Mutations in a nanobody against bacterial polyhydroxyalkanoic acid synthase

Target sequence, possibly a single domain of the synthase: MHIQVPYKHSKDKLDAYNKTKSIITSDYFNQWDVEVEIECAEEHPRIIVQGSGFRLQVNFEETSCEAYLELGLKYKLFQGIIEKKITNELSRKL

Starting nanobody sequence: QVQLVESGGGSVQAGGSLRLSCAASGKTSGIFAVGWFRQAPGKEREGVAALDVDDGTTYYADSVKGRFTVSLDNAKNTVYLQMNSLKPEDTALYYCAALTSVYDSNGNLRYSSYWGQGTQVTVSA

A model of the two together, with the target as the first chain:
């Protein structure tokens, strides 16, 4: 599923990227008992978080960010709930 | 900071019913999702049912749709799983999970998951 969040508190896509990067840390995911790799690519900008049964990609576009969440089969039932929560958090911050 | 305790497991014959309970205690105000999972011997853990605490939306695995119902009693901080028309393939250790979100001192939202120890359900042919 595709999450789209217009910027309301960010100057531009780089500002939104930096805010999101400061939120999405390995410590953030350790509280979920999920080991992840985080790839931050300022040149797009884009953030990819990947772990066992979990992938989140956030692309920062000119006026909005777009996020793609993929959950493994055993966590699929939470997908809609988690997507709603991510959307609300990003809307509040970005 | 959230403790989850399951109960209600047991042995029943195929076609029978059981109701599982999951009592939550501690800092429960941040719970936004609850769910039931199960794991049979030699199999991977699988999701059974989930409930969005904010709007009450429920989700079910295809294998249990129409037979299982998840519900929440907010006054008791207790999640239930009503299991009807039980089959031998429903035999598993059932455990509940809760997803929480709380703001830290910097205003950042922190997510956490908590899991119970499980309650055994055994369904005989």
């Amino acid at each position: 599923m595709h999450i789209q969040v217009p910027y309301k508190h960010s100057k531009d896509k780089l500002d939104a990227y930096n805010k999101t990067k400061s939120i999405i840390t390995s410590d953030y995911f350790n509280q979920w008992d999920v080991e992840v790799e985080i790839e931050c690519a300022e040149e797009h900008p884009r953030i990819i978080v990947q772990g066992s049964g979990f992938r989140l990609q956030v692309n920062f576009e000119e006026t909005s960010c777009e996020a793609y969440l993929e959950l493994g089969l055993k966590y699929k039932l939470f997908q809609g709930i988690i997507e709603k929560k991510i959307t609300n958090e990003l809307s509040r911050k970005l | 900071q959230v403790q989850l305790v399951e109960s209600g497991g047991g042995s029943v014959q195929a076609g029978g019913s059981l109701r599982l309970s999951c009592a939550a205690s501690g800092k429960t105000s941040g719970i936004f999702a609850v769910g039931w999972f199960r794991q049979a011997p030699g199999k991977e853990r699988e999701g059974v049912a989930a409930l969005d605490v904010d709007d009450g939306t429920t989700y079910y695995a295809d294998s249990v749709k129409g037979r299982f119902t998840v519900s929440l009693d907010n006054a008791k901080n207790t999640v239930y799983l009503q299991m009807n028309s039980l089959k031998p393939e429903d035999t598993a250790l059932y455990y509940c999970a809760a997803l929480t979100s709380v703001y830290d001192s910097n205003g950042n939202l922190r997510y956490s998951s908590y899991w119970g120890q499980g309650t055994q359900v055994t369904v005989s042919a």

The site on the synthase was mostly helical, with a hydrophobic patch formed by W32, L77, F78, I81 and I82 and a charged stretch comprising K84, K85, E89, R92 and K93. The starting binder covered the patch with all three CDRs and its framework residue F37. CDR2 also paired with target K84, while CDR3 reached the other charged residues and target Y28 and Q31. Numbering is sequential along each chain and follows no antibody scheme.

All structures and binding effects described here were computed, and none was measured. A script chose the mutations, and each design was built from and compared with the best one so far, called the parent.

Carrying A33W+R110Y, the binder was predicted to bind far more weakly than its parent, the starting nanobody. Binder A33 in CDR1 had sat against target F78 and I81, and R110 in CDR3 against target Q31. The variant could not be placed reliably on the target. Tryptophan may have been too large for the space alanine filled, though its effect was not separated from that of R110Y.

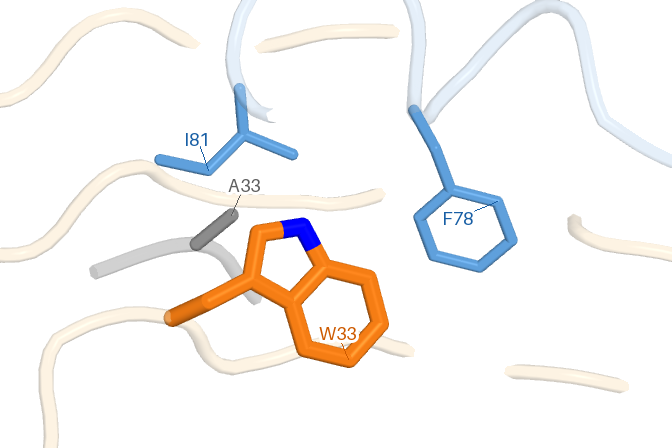
A33W beside target F78 and I81, with the old side chain in gray, the new one in orange and target residues in blue. Each close-up shows one of several predicted models, with close polar atoms joined by dashes; the discussion ignores those that don't recur across predictions.

In the F32V+S112F variant, the binder's predicted hold on the target was weaker. Binder F32 in CDR1 had rested on target I81 and K85, whereas S112 in CDR3 only grazed target Q31. No dependable model of the complex emerged. Valine may have been too short to replace the ring's contacts with the isoleucine and the lysine.

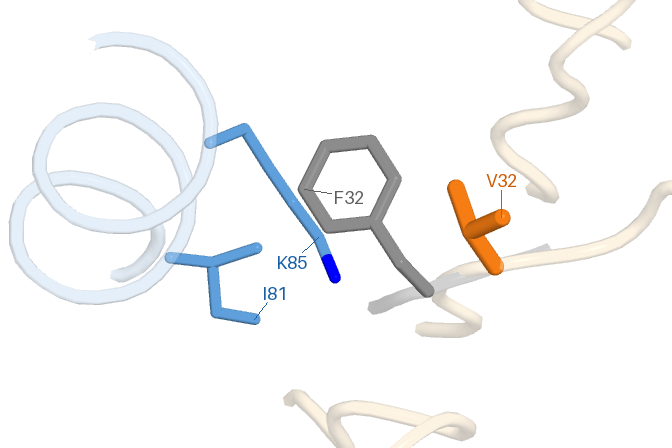
F32V with target I81 and K85.

G35E+S101Y was predicted to be highly detrimental to binding relative to the parent. Binder G35 in CDR1 had lain at the edge of target F78, and S101 in CDR3 had hydrogen-bonded to target K85. The new binding geometry was uncertain, but burying a carboxylate beside phenylalanine would probably be costly, and tyrosine could have crowded the serine's position.

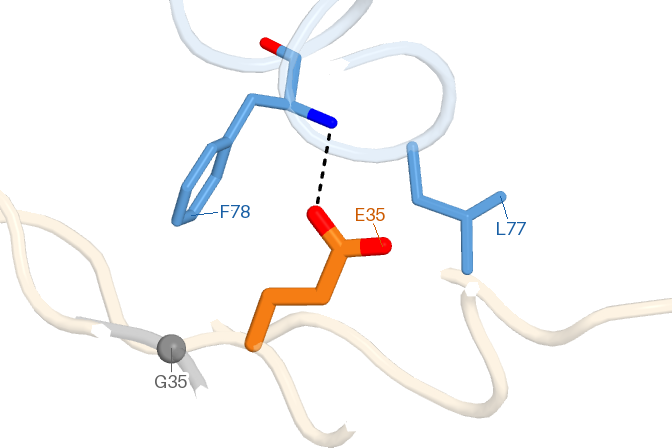
G35E with target L77 and F78.

When F32Y+D52W+L99M was introduced, computed binding weakened sharply. Binder D52 in CDR2 had touched target I81 and formed a salt bridge with K84. Binder F32 had covered target I81 and K85, and L99 in CDR3 had met target W32, F78 and I82. With no trustworthy structure, the cause stayed open, although exchanging a small acid for tryptophan was the most drastic change.

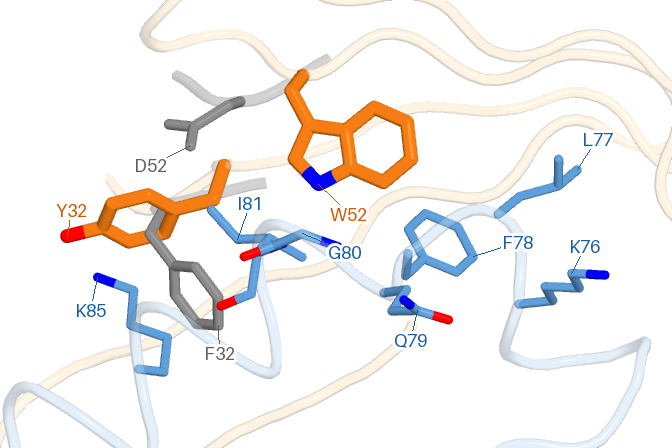
D52W and F32Y with target K76 through I81 and K85.

Carrying F32Q+Y59I+S113H, the binder formed a much weaker predicted interaction than the parent. Binder F32 and CDR2 residue Y59 had both leaned on target I81, while S113 in CDR3 had brushed target Q31 and W32. The new contacts could not be established. Removing both aromatic rings around I81 plausibly left that hydrophobic side chain poorly covered.

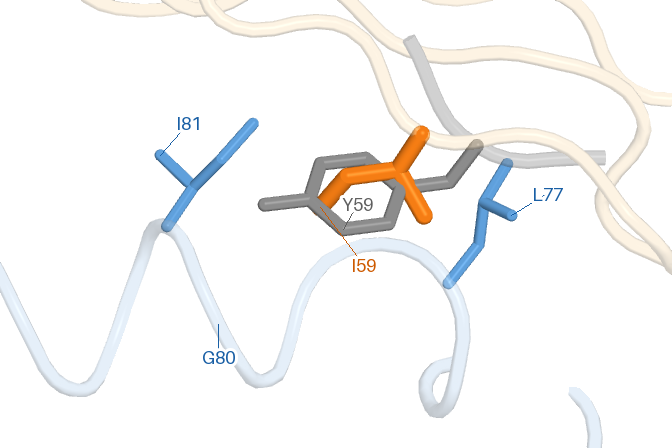
Y59I with target L77, G80 and I81.

In the S101N+L109I variant, the modelled hold was essentially unchanged. Binder N101 kept the hydrogen bond to target K85 and also packed against it. In CDR3, L109 had lain against target E89, but I109 only skimmed E89 and Y28. Binder Y59 gained contact with target G80, and binder Y103 lost its hydrogen bond to target R92. These changes may have offset one another, and the starting nanobody remained the parent.

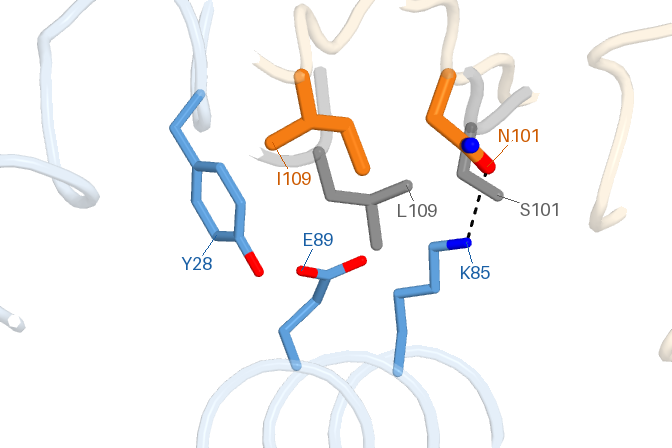
L109I and S101N with target Y28, K85 and E89.

Y111F+S113R was predicted to benefit binding, and this design became the parent. In CDR3, F111 lay against target Y28, W32 and K85 as the tyrosine had. Where binder S113 had scarcely reached the target, arginine formed a salt bridge with target D33 and both hydrogen-bonded to and rested on Y75. Binder F37 also gained contact with target K74. The long, positive side chain reaching these target loops seemed the likelier source of the gain, though neither mutation was tried alone.

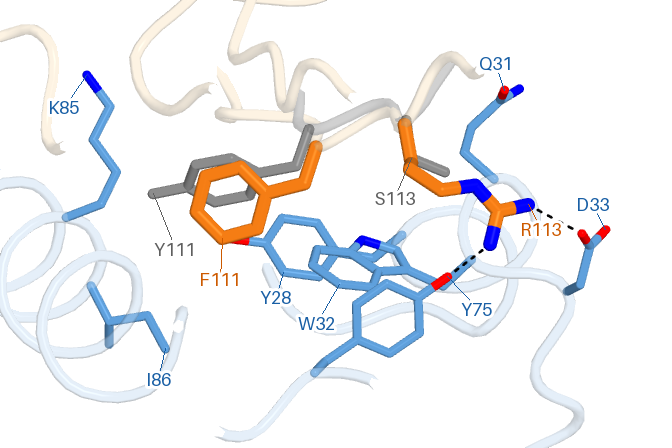
Y111F and S113R with target Y28, W32, D33, Y75 and K85.

When D52N+L109F was introduced, predicted binding stayed about the same, and the parent was kept. Binder N52 still touched target I81 but, being neutral, gave up the salt bridge to K84. Binder F109 met target Y28 and E89, where leucine had met K85 and E89, and binder Y59 lost contact with target L77. Either the salt bridge mattered little or the larger ring made up for it.

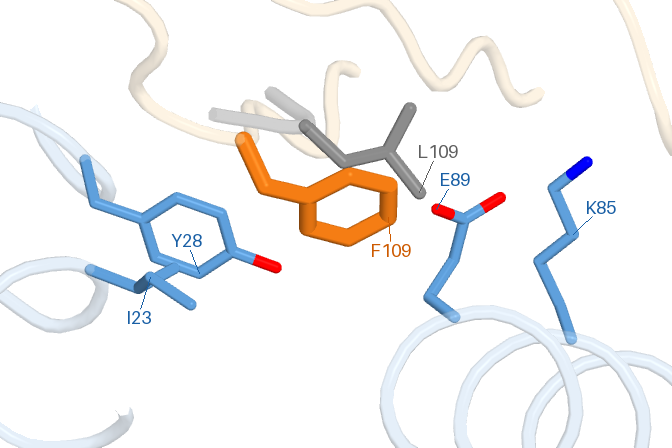
L109F with target I23, Y28, K85 and E89.

Carrying D54E+F111Y, the binder matched the parent in computed binding and did not replace it. D54 in CDR2 had hardly reached target K85, whereas the longer glutamate formed a salt bridge with target K84. Binder Y111 kept the ring's contacts with target Y28, W32 and K85 and added a backbone hydrogen bond to Q31. The added polar contacts may have done little more than replace interactions with water.

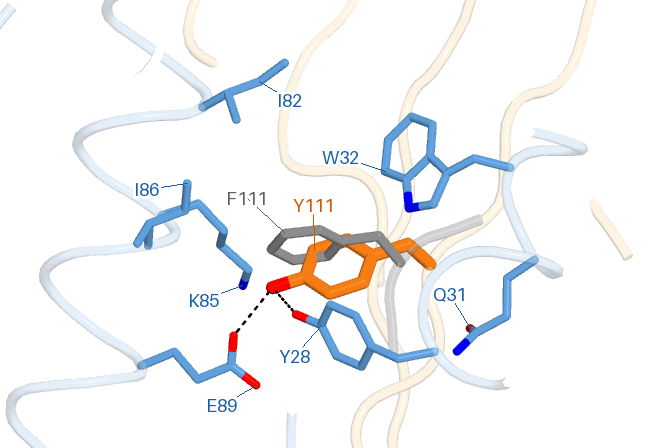
F111Y with target Y28, Q31, W32 and K85.

In the D52N+V102D+L109F variant, the predicted hold was stronger, and all three mutations were carried forward. Binder N52 again kept target I81 and lost the bridge to K84, but binder F109 now settled against target I23, E89 and L90, a more hydrophobic setting for its ring. Binder F111 gained a backbone hydrogen bond to target Y28 and binder S112 a hydrogen bond to target Q31, while binder G107 lost its backbone bond to target K93.

Only V102D in CDR3 distinguished this design from the neutral D52N+L109F, so it made the difference in this background. Neither valine nor aspartate contacted the target steadily, leaving no direct explanation. A shift in the loop, or attraction to the lysine-rich site from a distance, was possible.

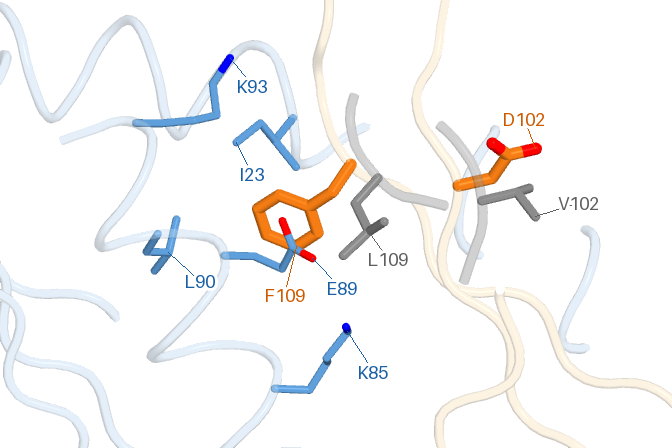
L109F and V102D with target I23, K85, E89, L90 and K93.

A33Y+R113P was computed to be very harmful to binding relative to the new parent. Binder R113 had paired with target D33, packed against W32 and Y75, and hydrogen-bonded to Y75 and the W32 backbone, despite lying near the positive K74. The variant had no reliable placement. Proline could not supply those side-chain bonds and might have distorted CDR3, while tyrosine in place of binder A33 probably crowded target F78 and I81.

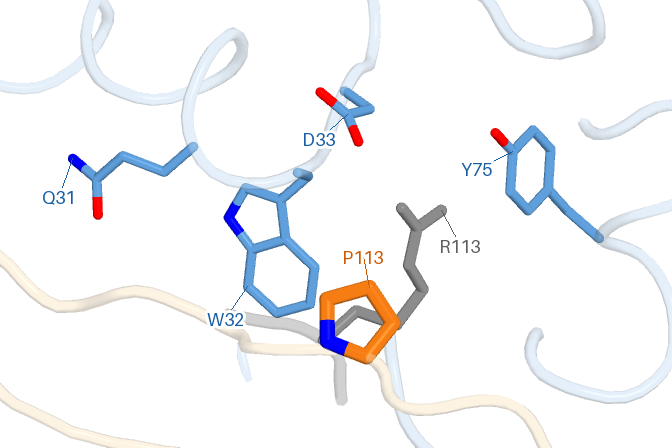
R113P with target Q31, W32, D33 and Y75.

With Y59L+S112R+R113S introduced, modelled binding fell steeply. Binder L59 retained tyrosine's contacts with target L77 and I81, and binder R112 kept the hydrogen bond to target Q31 and added packing there. Binder S113, however, lost arginine's bonds and only brushed target W32 and Y75. Elsewhere, binder F37 left target K74 and Y75, and binder Y103 stopped packing against target R92. New contacts from binder D54 to target K85 and binder A97 to target F78 did not compensate. Arginine apparently could not do the same job from the neighboring position.

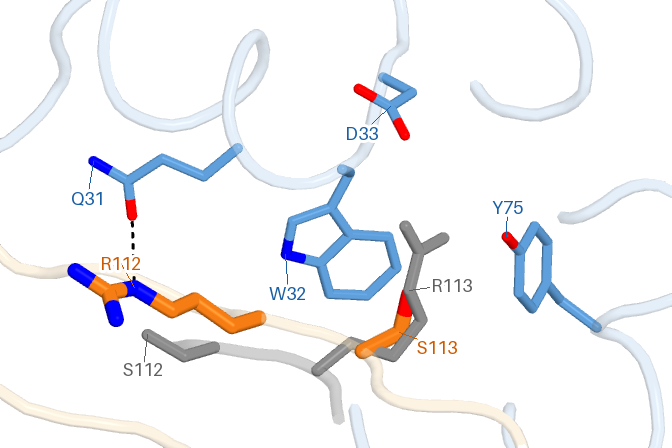
R113S and S112R with target Q31, W32, D33 and Y75.

Carrying N108L+F109W+R113Q, the binder was predicted to bind about as well as the parent, which stayed in place. In CDR3, N108 had touched target I23 and hydrogen-bonded to S22 and K93, whereas leucine lay against target I23, T25 and Y28. Binder W109 kept target I23 and E89, exchanged L90 for I86 and made a backbone-to-backbone hydrogen bond with I23. Binder Q113 lost the bridge to target D33 but still packed against W32 and Y75 and bonded to Y75. Among other shifts, binder D54 paired with target K85 and binder Y103 left target R92. Reach and hydrogen bonding may have mattered more than charge at position 113, unless the other mutations masked a loss.

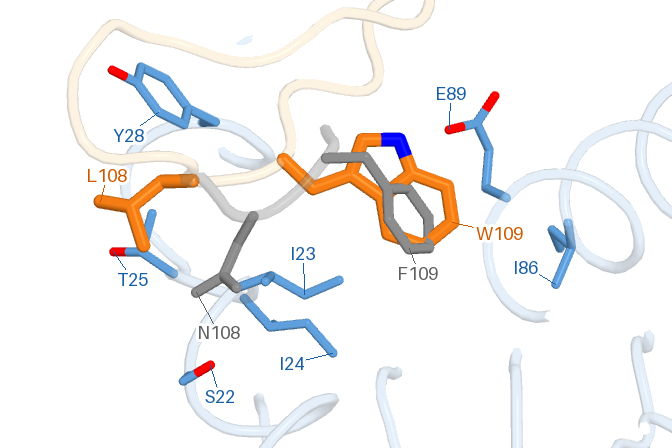
F109W and N108L with target S22, I23, T25, Y28, I86 and E89, the old binder overlaid on the new pose.

In the L99M+S101T variant, the computed hold was stronger, making this design the parent. Binder M99 kept leucine's contacts with target W32, F78 and I82 and also reached Y75. Binder S101 had by then only grazed target K85 and E89, whereas threonine packed against K85. Binder N106 gained a backbone hydrogen bond to target K93, while binder Y103 left target R92 and binder R113 stopped packing against target Y75. Flexible methionine and threonine's extra methyl group may both have improved the fit, but their shares were not separated.

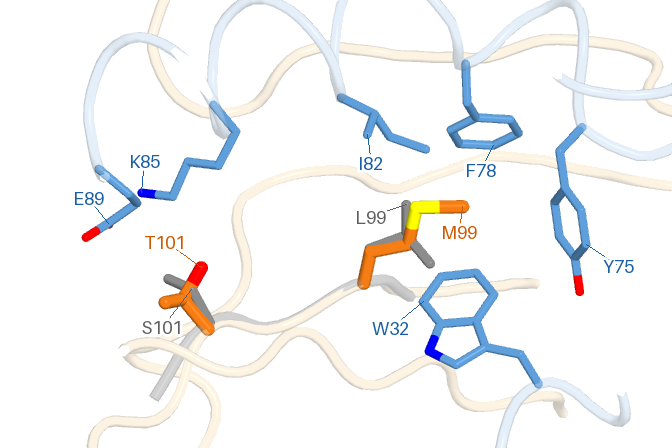
L99M and S101T with target W32, Y75, F78, I82, K85 and E89.

Y59F+Y103F was predicted to be strongly detrimental relative to that parent. Binder Y59 had rested on target I81, and Y103 in CDR3 had both packed against and hydrogen-bonded to target E89. Although each mutation removed only a hydroxyl group, no convincing complex resulted. Loss of the bond to E89 was a plausible contributor, but the contacts did not fully account for so large a drop.

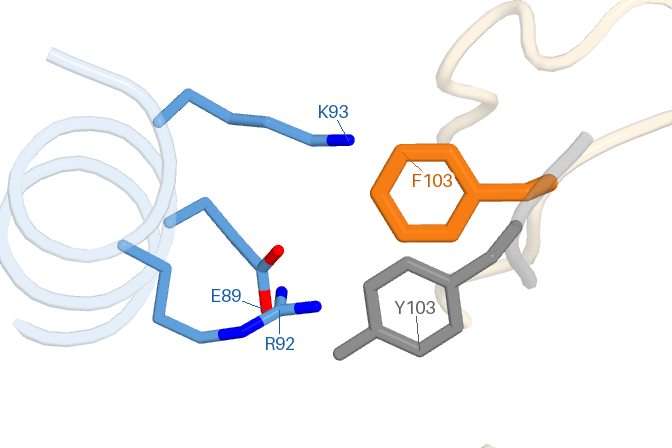
Y103F with target E89, R92 and K93.

When A50Y+L51V was introduced into CDR2, predicted binding weakened greatly. Binder A50 had sat against target L77 and F78, while binder L51 had made only glancing contact with target I81. The variant's position on the target was unresolved. As at binder position 33, an aromatic ring probably needed more room than the alanine's site offered.

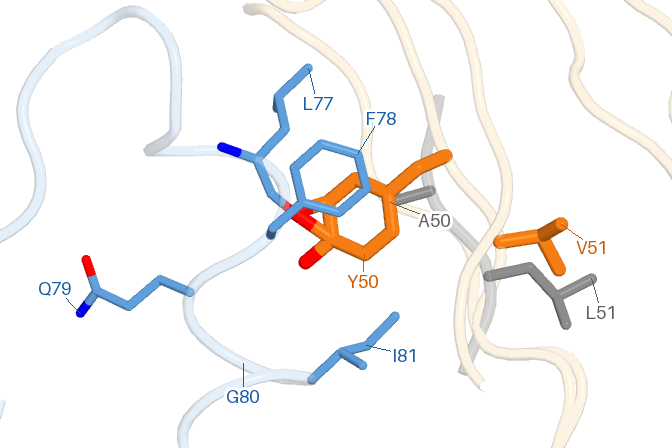
A50Y and L51V with target L77 through I81.

Carrying L51M+N52K, the binder formed a far weaker modelled interaction than the parent. Local contacts looked much as before, with binder M51 grazing target I81 and binder K52 lying against it. However, binder D55 lost its salt bridge to target K84, and framework W115 lost contact with target K74. Since aspartate and asparagine had both been accommodated at position 52, repulsion between the new lysine and target K84 was a reasonable inference.

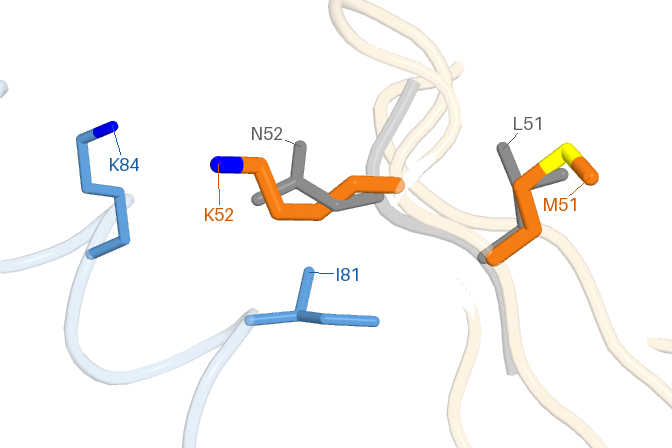
N52K and L51M with target I81 and K84.

In the F32K+F111Y variant, the predicted hold was much weaker. Binder F32 had covered target I81 and K85, while binder F111 had lain against target K85 and I86 and made a backbone hydrogen bond to W32. No new contacts could be assigned with confidence. Tyrosine had been tolerated at position 111 in earlier backgrounds, so suspicion fell on F32K, which replaced a hydrophobic ring with a positive charge near target K85.

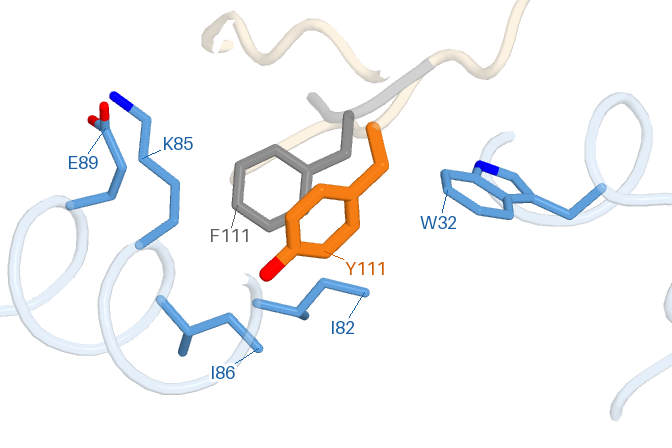
F111Y with target W32, I82, K85, I86 and E89, the variant overlaid on the earlier design's pose.

Y103F+G107Y+R110H, all in CDR3, was predicted to be severely detrimental to binding. Binder F103 lost tyrosine's contacts with target E89 and rested on K93 instead. Binder G107 had just reached target K93, and tyrosine there found no lasting contact. Binder R110 had formed a salt bridge with target D27, hydrogen-bonded to its backbone and leaned on Y28, whereas histidine merely packed against D27. Binder N106 and N108 also lost their bonds to target K93, and N108 left target I23. The loop seemed to have lost much of its polar anchoring, with no single mutation shown to be responsible.

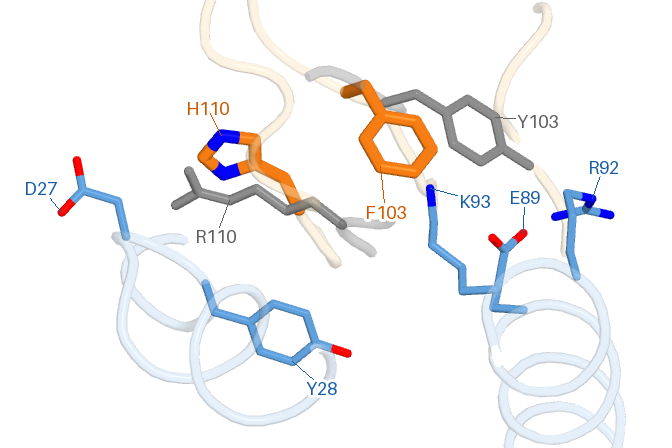
R110H and Y103F with target D27, Y28, E89, R92 and K93.

The best design overall carried D52N+L99M+S101T+V102D+L109F+Y111F+S113R. It was predicted to bind far better than the starting nanobody, and its interface was modelled with confidence.

Final nanobody sequence: QVQLVESGGGSVQAGGSLRLSCAASGKTSGIFAVGWFRQAPGKEREGVAALNVDDGTTYYADSVKGRFTVSLDNAKNTVYLQMNSLKPEDTALYYCAAMTTDYDSNGNFRFSRYWGQGTQVTVSA

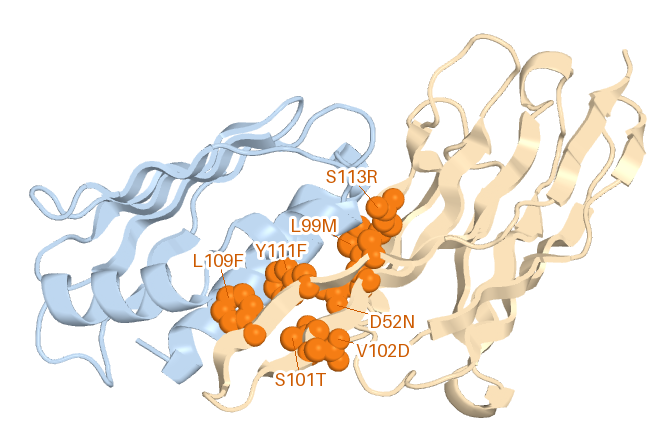
The whole final complex, with the target in pale blue, the binder in pale orange and side chains that differ from the start as orange spheres.

The predictions favored a binder that covered the target's hydrophobic patch closely without crowding it. That meant small side chains at binder positions 33 and 50 against target F78, phenylalanine at binder 32 against target I81 and K85, and a flexible hydrophobic residue at binder 99 among target W32, Y75, F78 and I82, with threonine nearby at 101. Aromatic rings at binder 109 and 111 extended the packing to target I23, L90 and I86.

Around that core, the predictions favored a long hydrogen-bonding side chain at binder 113 reaching target W32 and Y75, arginine at 110 for target D27, tyrosine at 103 for target E89, and an acid at 55 for target K84. Aspartate at binder 102 helped without a steady contact. They disfavored designs with bulky residues at binder 33 or 50, glutamate at 35, lysine or tryptophan at 52, a replacement for F32, phenylalanine at 103, or serine or proline in place of R113. Because the mutations came in groups, most of these single-position preferences remained inferences.